# A helical minibinder for a Thorarchaeota HTH bat-type protein

The starting design is an 89-residue, three-helix minibinder that rests its first and third helices against its target, the HTH bat-type domain-containing protein from a Thorarchaeota archaeon. Every structure and binding outcome here comes from computational prediction, not measurement.

Target sequence: MIVQSTIAISSTEYYSCELTKRIPVKVSILTINGDTGFGILESDHGEDVLIQYVEELSQSSSIVSVRVSHRSKEVYWTRVVHRLNEESIYERILSNGCMSKLPILIENGIQYHVVLAPSQNALRNLIHVLRDRYDTVKIYRRFPLPQYPFYSNLTKKQKEAFELAYFSGYYEIPRKVTISDLAREIGIKRVAMQERLRRVEKQVMNIFALDVLRLREKEGE

Starting binder: SEEEDMAEFMESFMEVLDQQLELILRFAQGNPDIRREVQRLQRRLNRVYRRFTRLMEAGELDEELGGFFRQQMEQVMRGLNRLMDELAQ

Backbone model:
């Protein structure tokens, strides 16, 4: 049975960990091909922060080059070529019989990897290997939801509505708050709040149905 | 917008990557019933490739970034083809 878990790793030997401790940038590595990765840099602390991160990353001895292919005030798209001197965390996961889902998230000095293991024993062995090599290795969840920087079908308002509902206990049994309570807190009508939450719920359920339960897609998509 | 178009492409491609990883693991564990799922994933990757082609034609990806993604999609398709070949044994 395949086991999925989120592993949080930090090490002073990783330059991206050191940089994101000081520079408030959220890094999402979306794809990796050999020594090259495509990633998204995000920050709500101004574009100067993104510029600083790219400049300092480019100066690292572990980086061959950094190219920025898209720029906005809060988001950069990057292509980073790495110098392959030692196995990365991603490569160590692979070499120990496990796999890593993308994206890899790097924030506040911590790399988050969603690991797929063929068994609980394989996962435990990987954790021991990682703990022997890296400063901090923590395990958060057996069943984490993917986090994508591209939420093409969710608006900022829908994300905010869901976060409020989740942390207010709307999804607890019994519910701790009502839709009316949530709507009042953010100053919108009840029906608008209900619609925002319904759209988020649909997207989450579709992800769960397709990615976890692996239900068949209807013909024609 | 350019950001929305890129987001749609990347989300679709990352879904293919996730499903490929799970199918590879299921094959390695001897799970017998993945042939139709591999075929479905091949068709999905073809749709992702058509979306990528539209981005390139619209000028929304430069040649370096486009080449990077093209190479990746070709690697994924070769991997799926190899998996199909092994399932035929």
């Amino acid at each position: 049975m395949i086991v999925q878990s989120t592993i949080a790793i930090s090490s002073t030997e990783y330059y991206s960990c050191e940089l994101t401790k000081r520079i408030p940038v959220k890094v999402s590595i979306l794809t990796i091909n050999g020594d090259t990765g495509f990633g998204i840099l995000e920050s709500d602390h101004g574009e100067d922060v993104l510029i600083q991160y790219v400049e300092e990353l480019s100066q690292s001895s572990s980086i061959v080059s950094v190219r920025v292919s898209h720029r906005s005030k809060e988001v950069y798209w990057t292509r980073v070529v790495h110098r392959l001197n030692e196995e990365s965390i991603y490569e160590r996961i692979l070499s120990n019989g496990c796999m890593s889902k993308l994206p890899i998230l790097i924030e506040n000095g911590i790399q988050y990897h969603v690991v797929l293991a063929p068994s609980q024993n394989a996962l435990r062995n990987l954790i021991h290997v990682l703990r022997d090599r890296y400063d901090t290795v923590k395990i958060y969840r057996r069943f984490p939801l993917p986090q994508y920087p591209f939420y093409s079908n969710l608006t900022k308002k829908q994300k905010e509505a869901f976060e409020l509902a989740y942390f207010s206990g709307y999804y607890e049994i019994p519910r701790k708050v009502t839709i009316s309570d949530l709507a009042r807190e953010i100053g919108i009508k009840r029906v608008a709040m209900q619609e925002r939450l319904r759209r988020v719920e649909k997207q989450v359920m579709n992800i769960f149905a397709l990615d976890v339960l692996r239900l068949r897609e209807k013909e024609g998509e | 917008s350019e950001e929305e178009d890129m987001a749609e492409f990347m989300e679709s491609f990352m879904e293919v990557l996730d499903q490929q990883l799970e199918l590879i693991l299921r094959f390695a564990q001897g799970n017998p019933d993945i042939r139709r799922e591999v075929q479905r994933l091949q068709r999905r990757l073809n749709r992702v490739y058509r979306r990528f082609t539209r981005l390139m034609e619209a000028g929304e990806l430069d040649e370096e970034l486009g080449g990077f993604f093209r190479q990746q999609m070709e690697q994924v398709m070769r991997g799926l083809n190899r998996l199909m070949d092994e399932l035929a044994q």

On binder helix 1, M6, M10, F13 and M14 cover a patch around target strand residues L30, T31, F38 and W77, while binder L21, I24 and L25 gather around target loop residue M99. Helix 3 lies alongside, setting L65, F68 and F69 against target F38 and pairing E64 with target R67 and R79.

Each step applies a few swaps to the reference, the best design so far. Residues belong to the binder unless marked as the target's.

## Helix 1 and the target's M99 loop

Step 1 combines E11->R with L17->Q, and computed binding goes down sharply. In the reference, E11 only grazes target Q203, and L17 lightly meets target T31 and L102. The variant cannot be placed reliably, so its contacts are unknown. A polar glutamine may sit poorly in the helix's nonpolar stripe.

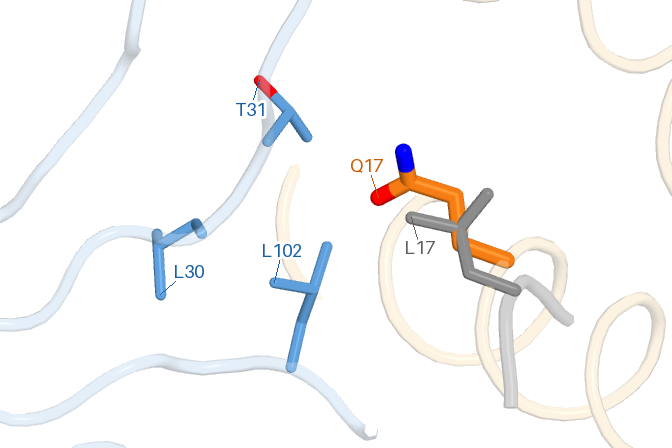
L17->Q near target L30, T31 and L102, with the old side chain in gray, the new one in orange and target residues in blue. Throughout, dashed lines are the polar contacts of just the one model drawn; the text goes by what most predictions agree on, which may be fewer bonds.

Step 2, E11->R with L21->Q, is predicted to be strongly deleterious. L21 ordinarily leans on target M99, and again no dependable pose emerges. Losing a hydrophobic partner for that methionine is a plausible cause, though the swaps are not separated.

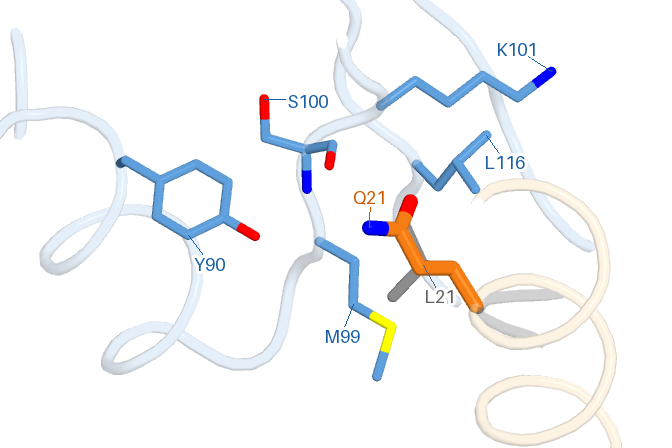
L21->Q, overlaid on the earlier pose, with target Y90, M99, S100, K101 and L116.

With L25->I and R26->L in step 3, computed binding falls steeply. Beforehand, L25 nestles among target I2, M99 and L116, and R26 brushes target I2. Afterwards the binder's position is uncertain. Isoleucine branches closer to the backbone than leucine and may fit this patch less well.

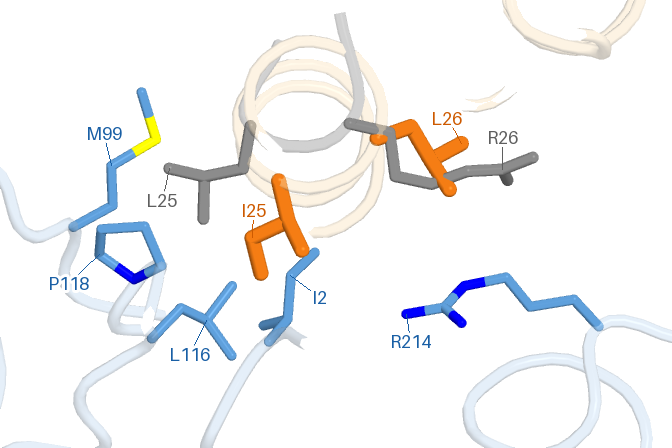
L25->I and R26->L, overlaid on the earlier pose, near target I2, M99, L116 and P118.

Step 4 brings A7->R, S12->A and D18->N, which together are predicted to be strongly beneficial and give the new reference. Positions 7 and 12 have no lasting target contact before or after. D18 lies against target K101 and hydrogen-bonds to target Y148, whereas N18 does neither, and the binder shifts. These contacts do not explain the gain, which may come from how the whole binder settles.

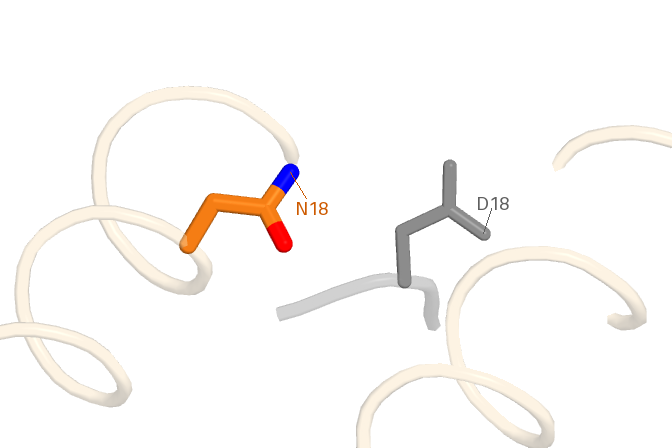
D18->N, with the old binder superposed on the new pose and no target residue close enough to draw.

## The rim of the interface and the binder's N-terminus

In step 5, E2->N, Q20->I and M73->L send computed binding far down. Position 2 goes from skimming target H70 to skimming target H70 and W77, while positions 20 and 73 hold no steady contact in either form. The pose moves and F68 meets target R79, but nothing here accounts for so large a loss.

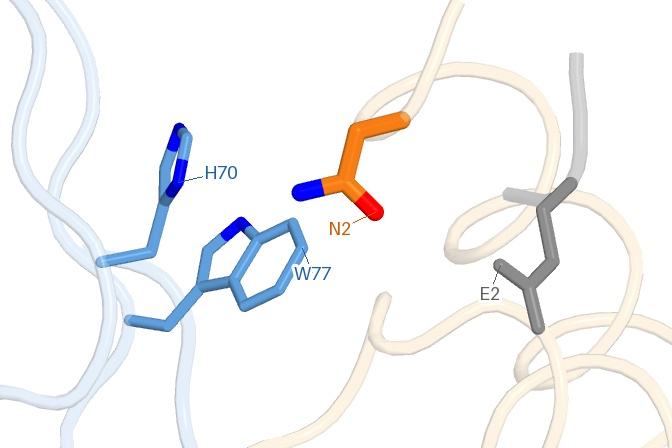
E2->N beside target H70 and W77, with the old binder superposed on the new pose.

Step 6 pairs E11->R with E86->D and is predicted to be highly deleterious. Unlike the glutamate it replaces, R11 reaches target Y151, and in the shifted pose M14 finds target F150. Position 86 stays free. The added contacts may reflect a less favorable seating overall.

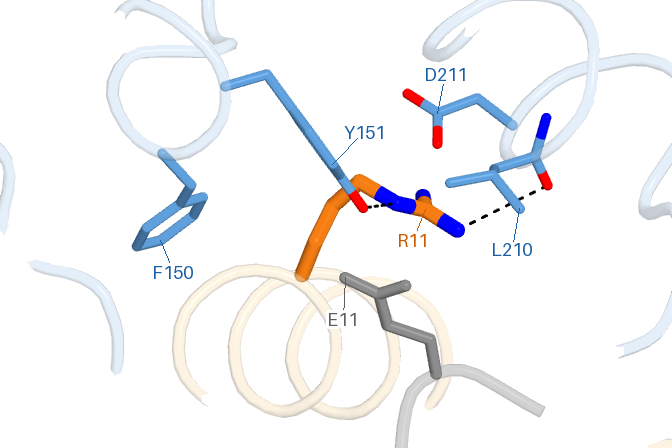
E11->R with target F150, Y151, L210 and D211, shown in the new pose.

Step 7 makes the swaps F69->Q and R82->K, and computed binding drops heavily. Neither position engages the target in this reference or in the variant. As the binder moves, F13 leaves target T31 and L87 meets target I2. The phenylalanine at 69 might brace the binder's own helices in a way glutamine cannot.

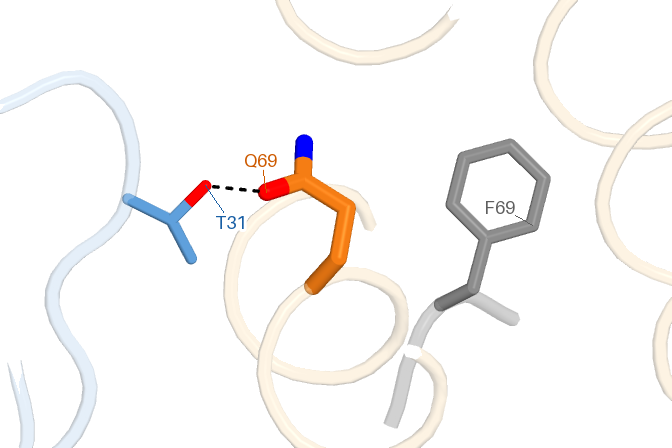
F69->Q near target T31, shown in the new pose.

For step 8, Q20->L with R70->F, the prediction is strongly deleterious. Both swaps replace polar side chains with greasy ones, and neither site has a stable target partner before or after. The pose shifts, giving D62 a salt bridge to target R67 and bringing F68 onto target T31. These contacts leave the loss unexplained.

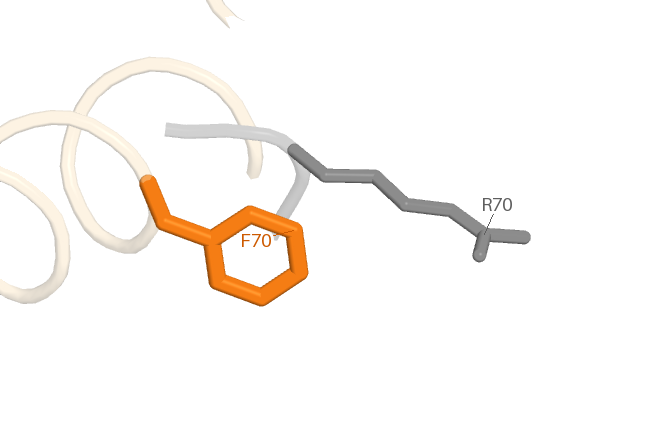
R70->F, shown in the new pose with no target residue in drawing range.

Step 9 tries E2->D and R51->Q, and computed binding goes down by a wide margin. The faint contact at position 2 passes from target H70 to target S69, and position 51, on helix 2, remains unengaged. The binder shifts, with no evident reason for so large a penalty.

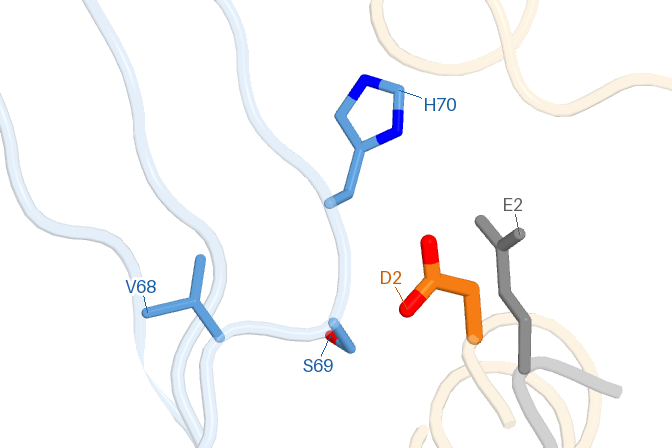
E2->D beside target V68, S69 and H70.

D5->E and M6->L, in step 10, are predicted to be severely deleterious. Position 5 has no steady partner either way. L6 keeps the methionine's contact with target W77, and M10 joins it as the pose changes. Even conservative swaps that preserve a local contact can evidently reseat the binder.

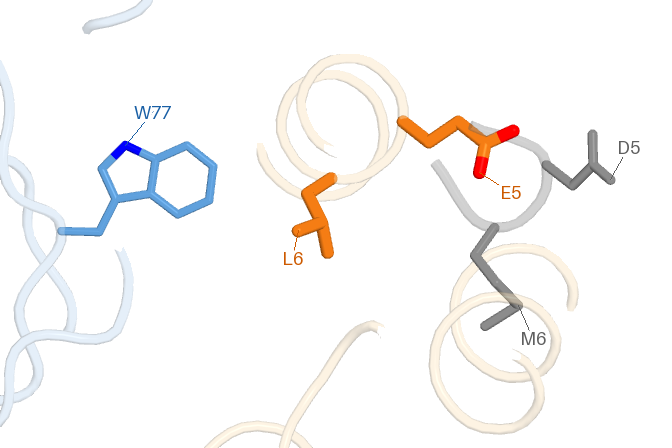
M6->L and D5->E near target W77, shown in the new pose.

## Helices 1 and 3 along the target's strands

Step 11 introduces E74->D and N81->R, and computed binding goes down. Neither original residue holds the target steadily. D74 now grazes target F150, while R81 lies along target K101 and Q147 and hydrogen-bonds to the backbone of target L102. With the accompanying shift, F13 reaches target L30 and Q19 hydrogen-bonds to target Y90. Placing arginine beside the target's positive lysine may offset these additions.

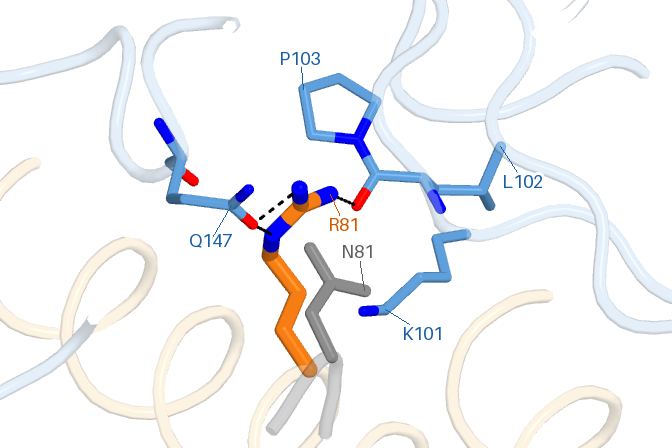
N81->R among target K101, L102, P103 and Q147.

Step 12 couples E11->R with V76->I and is predicted to be beneficial, so both carry forward. Neither position has a lasting contact before or after. The binder shifts, however: E15 hydrogen-bonds to target N33, E63 and R70 settle against target H70, and M6 leaves target W77. The benefit therefore seems indirect. E11->R also appears in three losing variants, so its value cannot be judged apart from its companions.

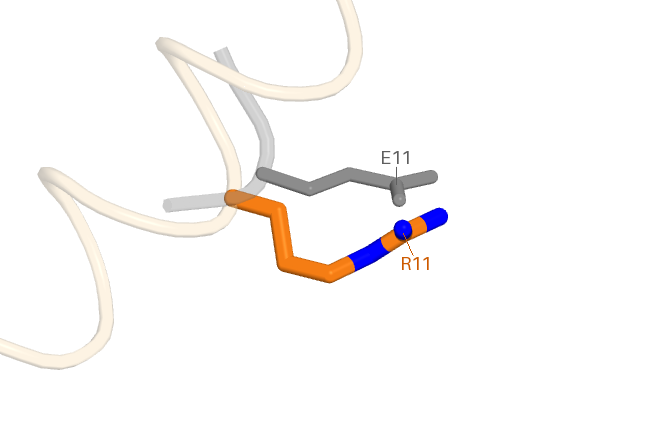
E11->R, with no target residue near enough to show.

Step 13 consists of A12->S, V16->I and E74->M, and computed binding plunges. In the reference, A12 fits against target T31 and F38, V16 against target T31 and L102, and E74 against target F150 and Y151. All of these contacts vanish as the binder adopts a different pose. Positions 12 and 16 may need compact nonpolar side chains. That would agree with step 4, although position 12 is never changed alone.

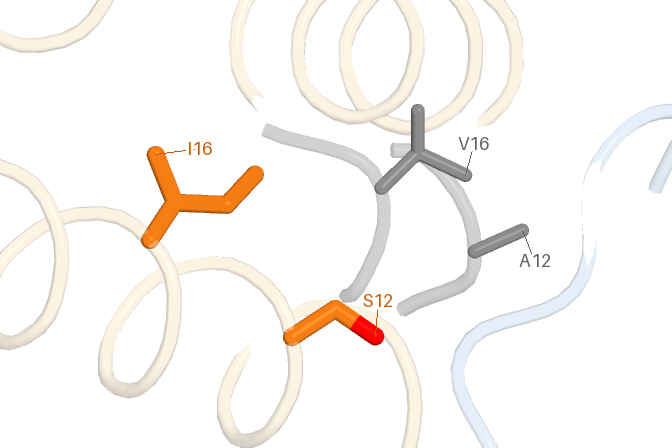
V16->I and A12->S, shown in the new pose with no target residue in drawing range.

The step 14 swaps, E2->Y, D5->Q and F13->Y, are predicted to be neutral, and the reference stands. Y2 loses a marginal contact with target S69. Q5 stays against that serine but, being uncharged, gives up the salt bridge to target R67. Y13 meets target T31 as phenylalanine does. Elsewhere, E63 and R70 no longer rest on target H70, and R78 loses its salt bridge to target D211. These contacts appear dispensable, unless something compensates for them.

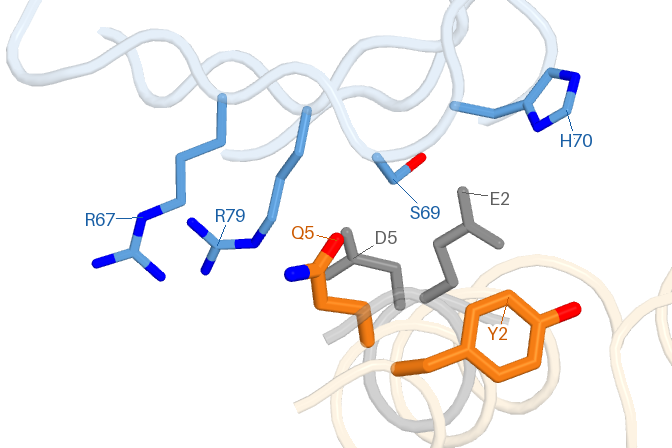
D5->Q and E2->Y with target R67, S69, H70 and R79.

Step 15, Q71->G with R78->K, leaves computed binding about level and is not kept. Position 71 has no steady contact in either design. R78 runs along target Y148 and I207 and pairs with target D211, none of which K78 maintains, while R70 gains a hydrogen bond to target H70. Once more, the salt bridge from position 78 looks optional.

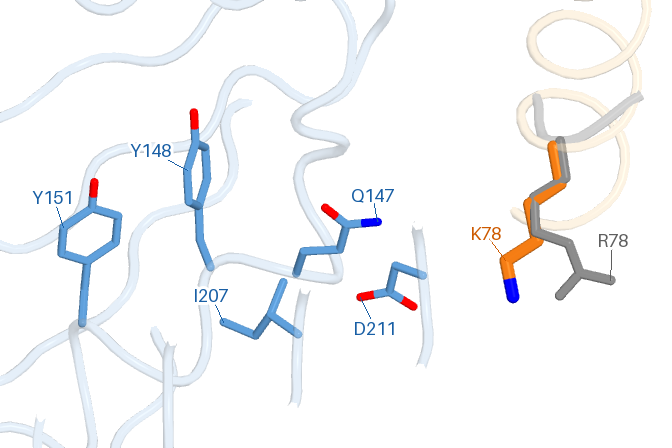
R78->K with target Q147, Y148, Y151, I207 and D211.

## The patches around target M99 and W77

In step 16, I24->R and F27->L are predicted to be strongly deleterious. F27 occupies a largely nonpolar site formed by target I2, C98, M99, L116, A117 and P118. L27 makes no steady contact, and the binder takes a different pose, although R24 still meets target M99 as I24 does. Leucine is probably too small to replace the ring, and a charge beside the hydrophobic patch may add to the cost.

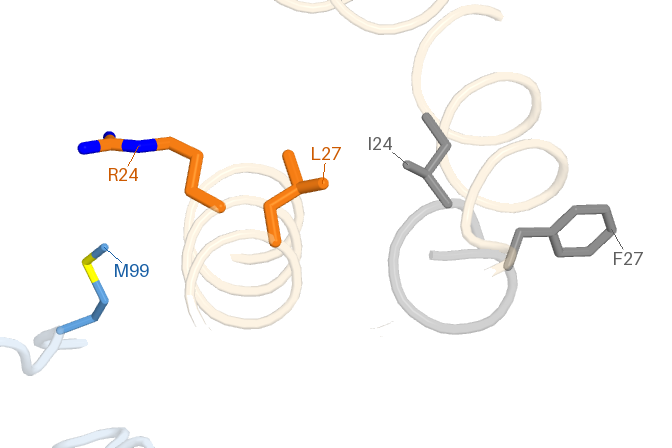
F27->L and I24->R near target M99, shown in the new pose.

Step 17 installs Q19->W and M84->Y, and computed binding goes down sharply. Q19 only skims target Y90 and L94, whereas W19 rests on that leucine. Y84 retains the methionine's partners, target M99, K101 and L116. Further away, D5, R70 and M73 add contacts with target R67, H70 and W77, respectively. However, E8 comes off target F38, A12 off target T31 and V16 off target L102. The bulkier rings may lever part of helix 1 away from the surface.

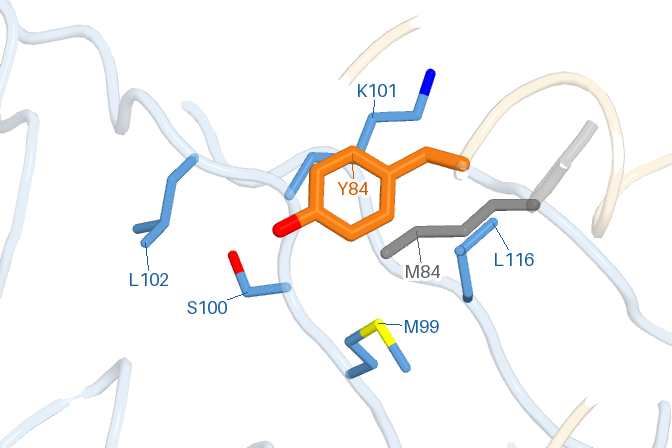
M84->Y with target M99, S100, K101, L102 and L116.

With F9->M and L65->D in step 18, computed binding goes up, and the variant becomes the reference. F9 touches target L30, F38 and W77, and M9 keeps the two aromatic partners. F13 now also reaches target W77, and R70 hydrogen-bonds to target H70, though E63 no longer presses against it. A flexible methionine may leave room for F13. Position 65 has no steady contact before or after, and aspartate may suit an exposed site. Either swap could be responsible.

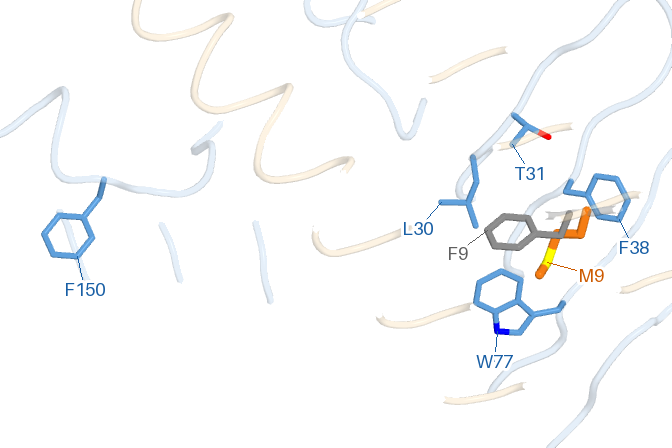
F9->M among target L30, T31, F38, W77 and F150.

## The whole interface

The step 18 design is the best overall, with a confidently modelled interface and computed binding far above the start. It carries A7->R, F9->M, E11->R, S12->A, D18->N, L65->D and V76->I.

Final binder: SEEEDMREMMRAFMEVLNQQLELILRFAQGNPDIRREVQRLQRRLNRVYRRFTRLMEAGELDEEDGGFFRQQMEQIMRGLNRLMDELAQ

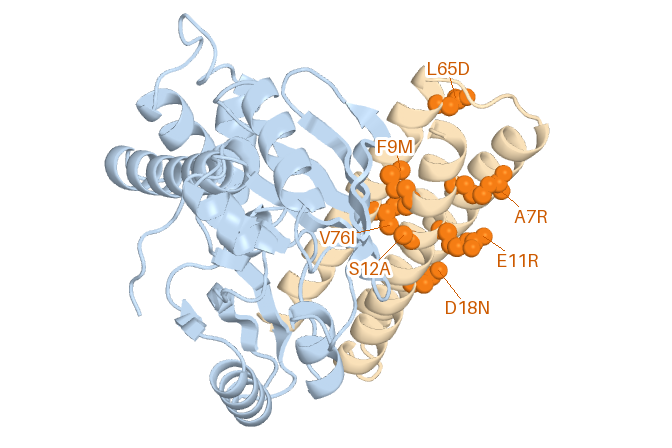
The final complex, with the target in pale blue, the binder in pale orange and side chains that differ from the start as orange spheres.

The predictions favor a nonpolar stripe on helix 1 running from the target's strands to its M99 loop. At one end, flexible M9 and aromatic F13 cover target L30, T31, F38 and W77. In the middle, compact A12 and V16 sit close to target T31. At the other end, L23, I24 and the ring of F27 surround target M99. Helix 3 completes the hydrophobic surface, with M77 on target L30 and L102, and M84 and L87 around target L116.

Polar partners line the edges of the favored model. Acidic D5, E8 and D85 pair with target R67, R79 and K101, respectively. Hydrogen bonds link E15 to target N33, Q20 to target Y90 and the S100 backbone, N81 to target Q147 and the L102 backbone, and E63 and R70 to target H70. The salt bridges from D5 and R78 can be lost with little predicted change.

Because the swaps come in groups, the cautions are inferences. The predictions disfavor polarity or extra bulk at 12 and 16, a charge at 24 together with a smaller side chain at 27, large rings at 19 and 84, and arginine at 81 beside target K101. Extra contacts alone do not reliably raise computed binding, and swaps outside the interface can move the whole binder, so the predictions favor changes that keep the nonpolar stripe seated along its full length.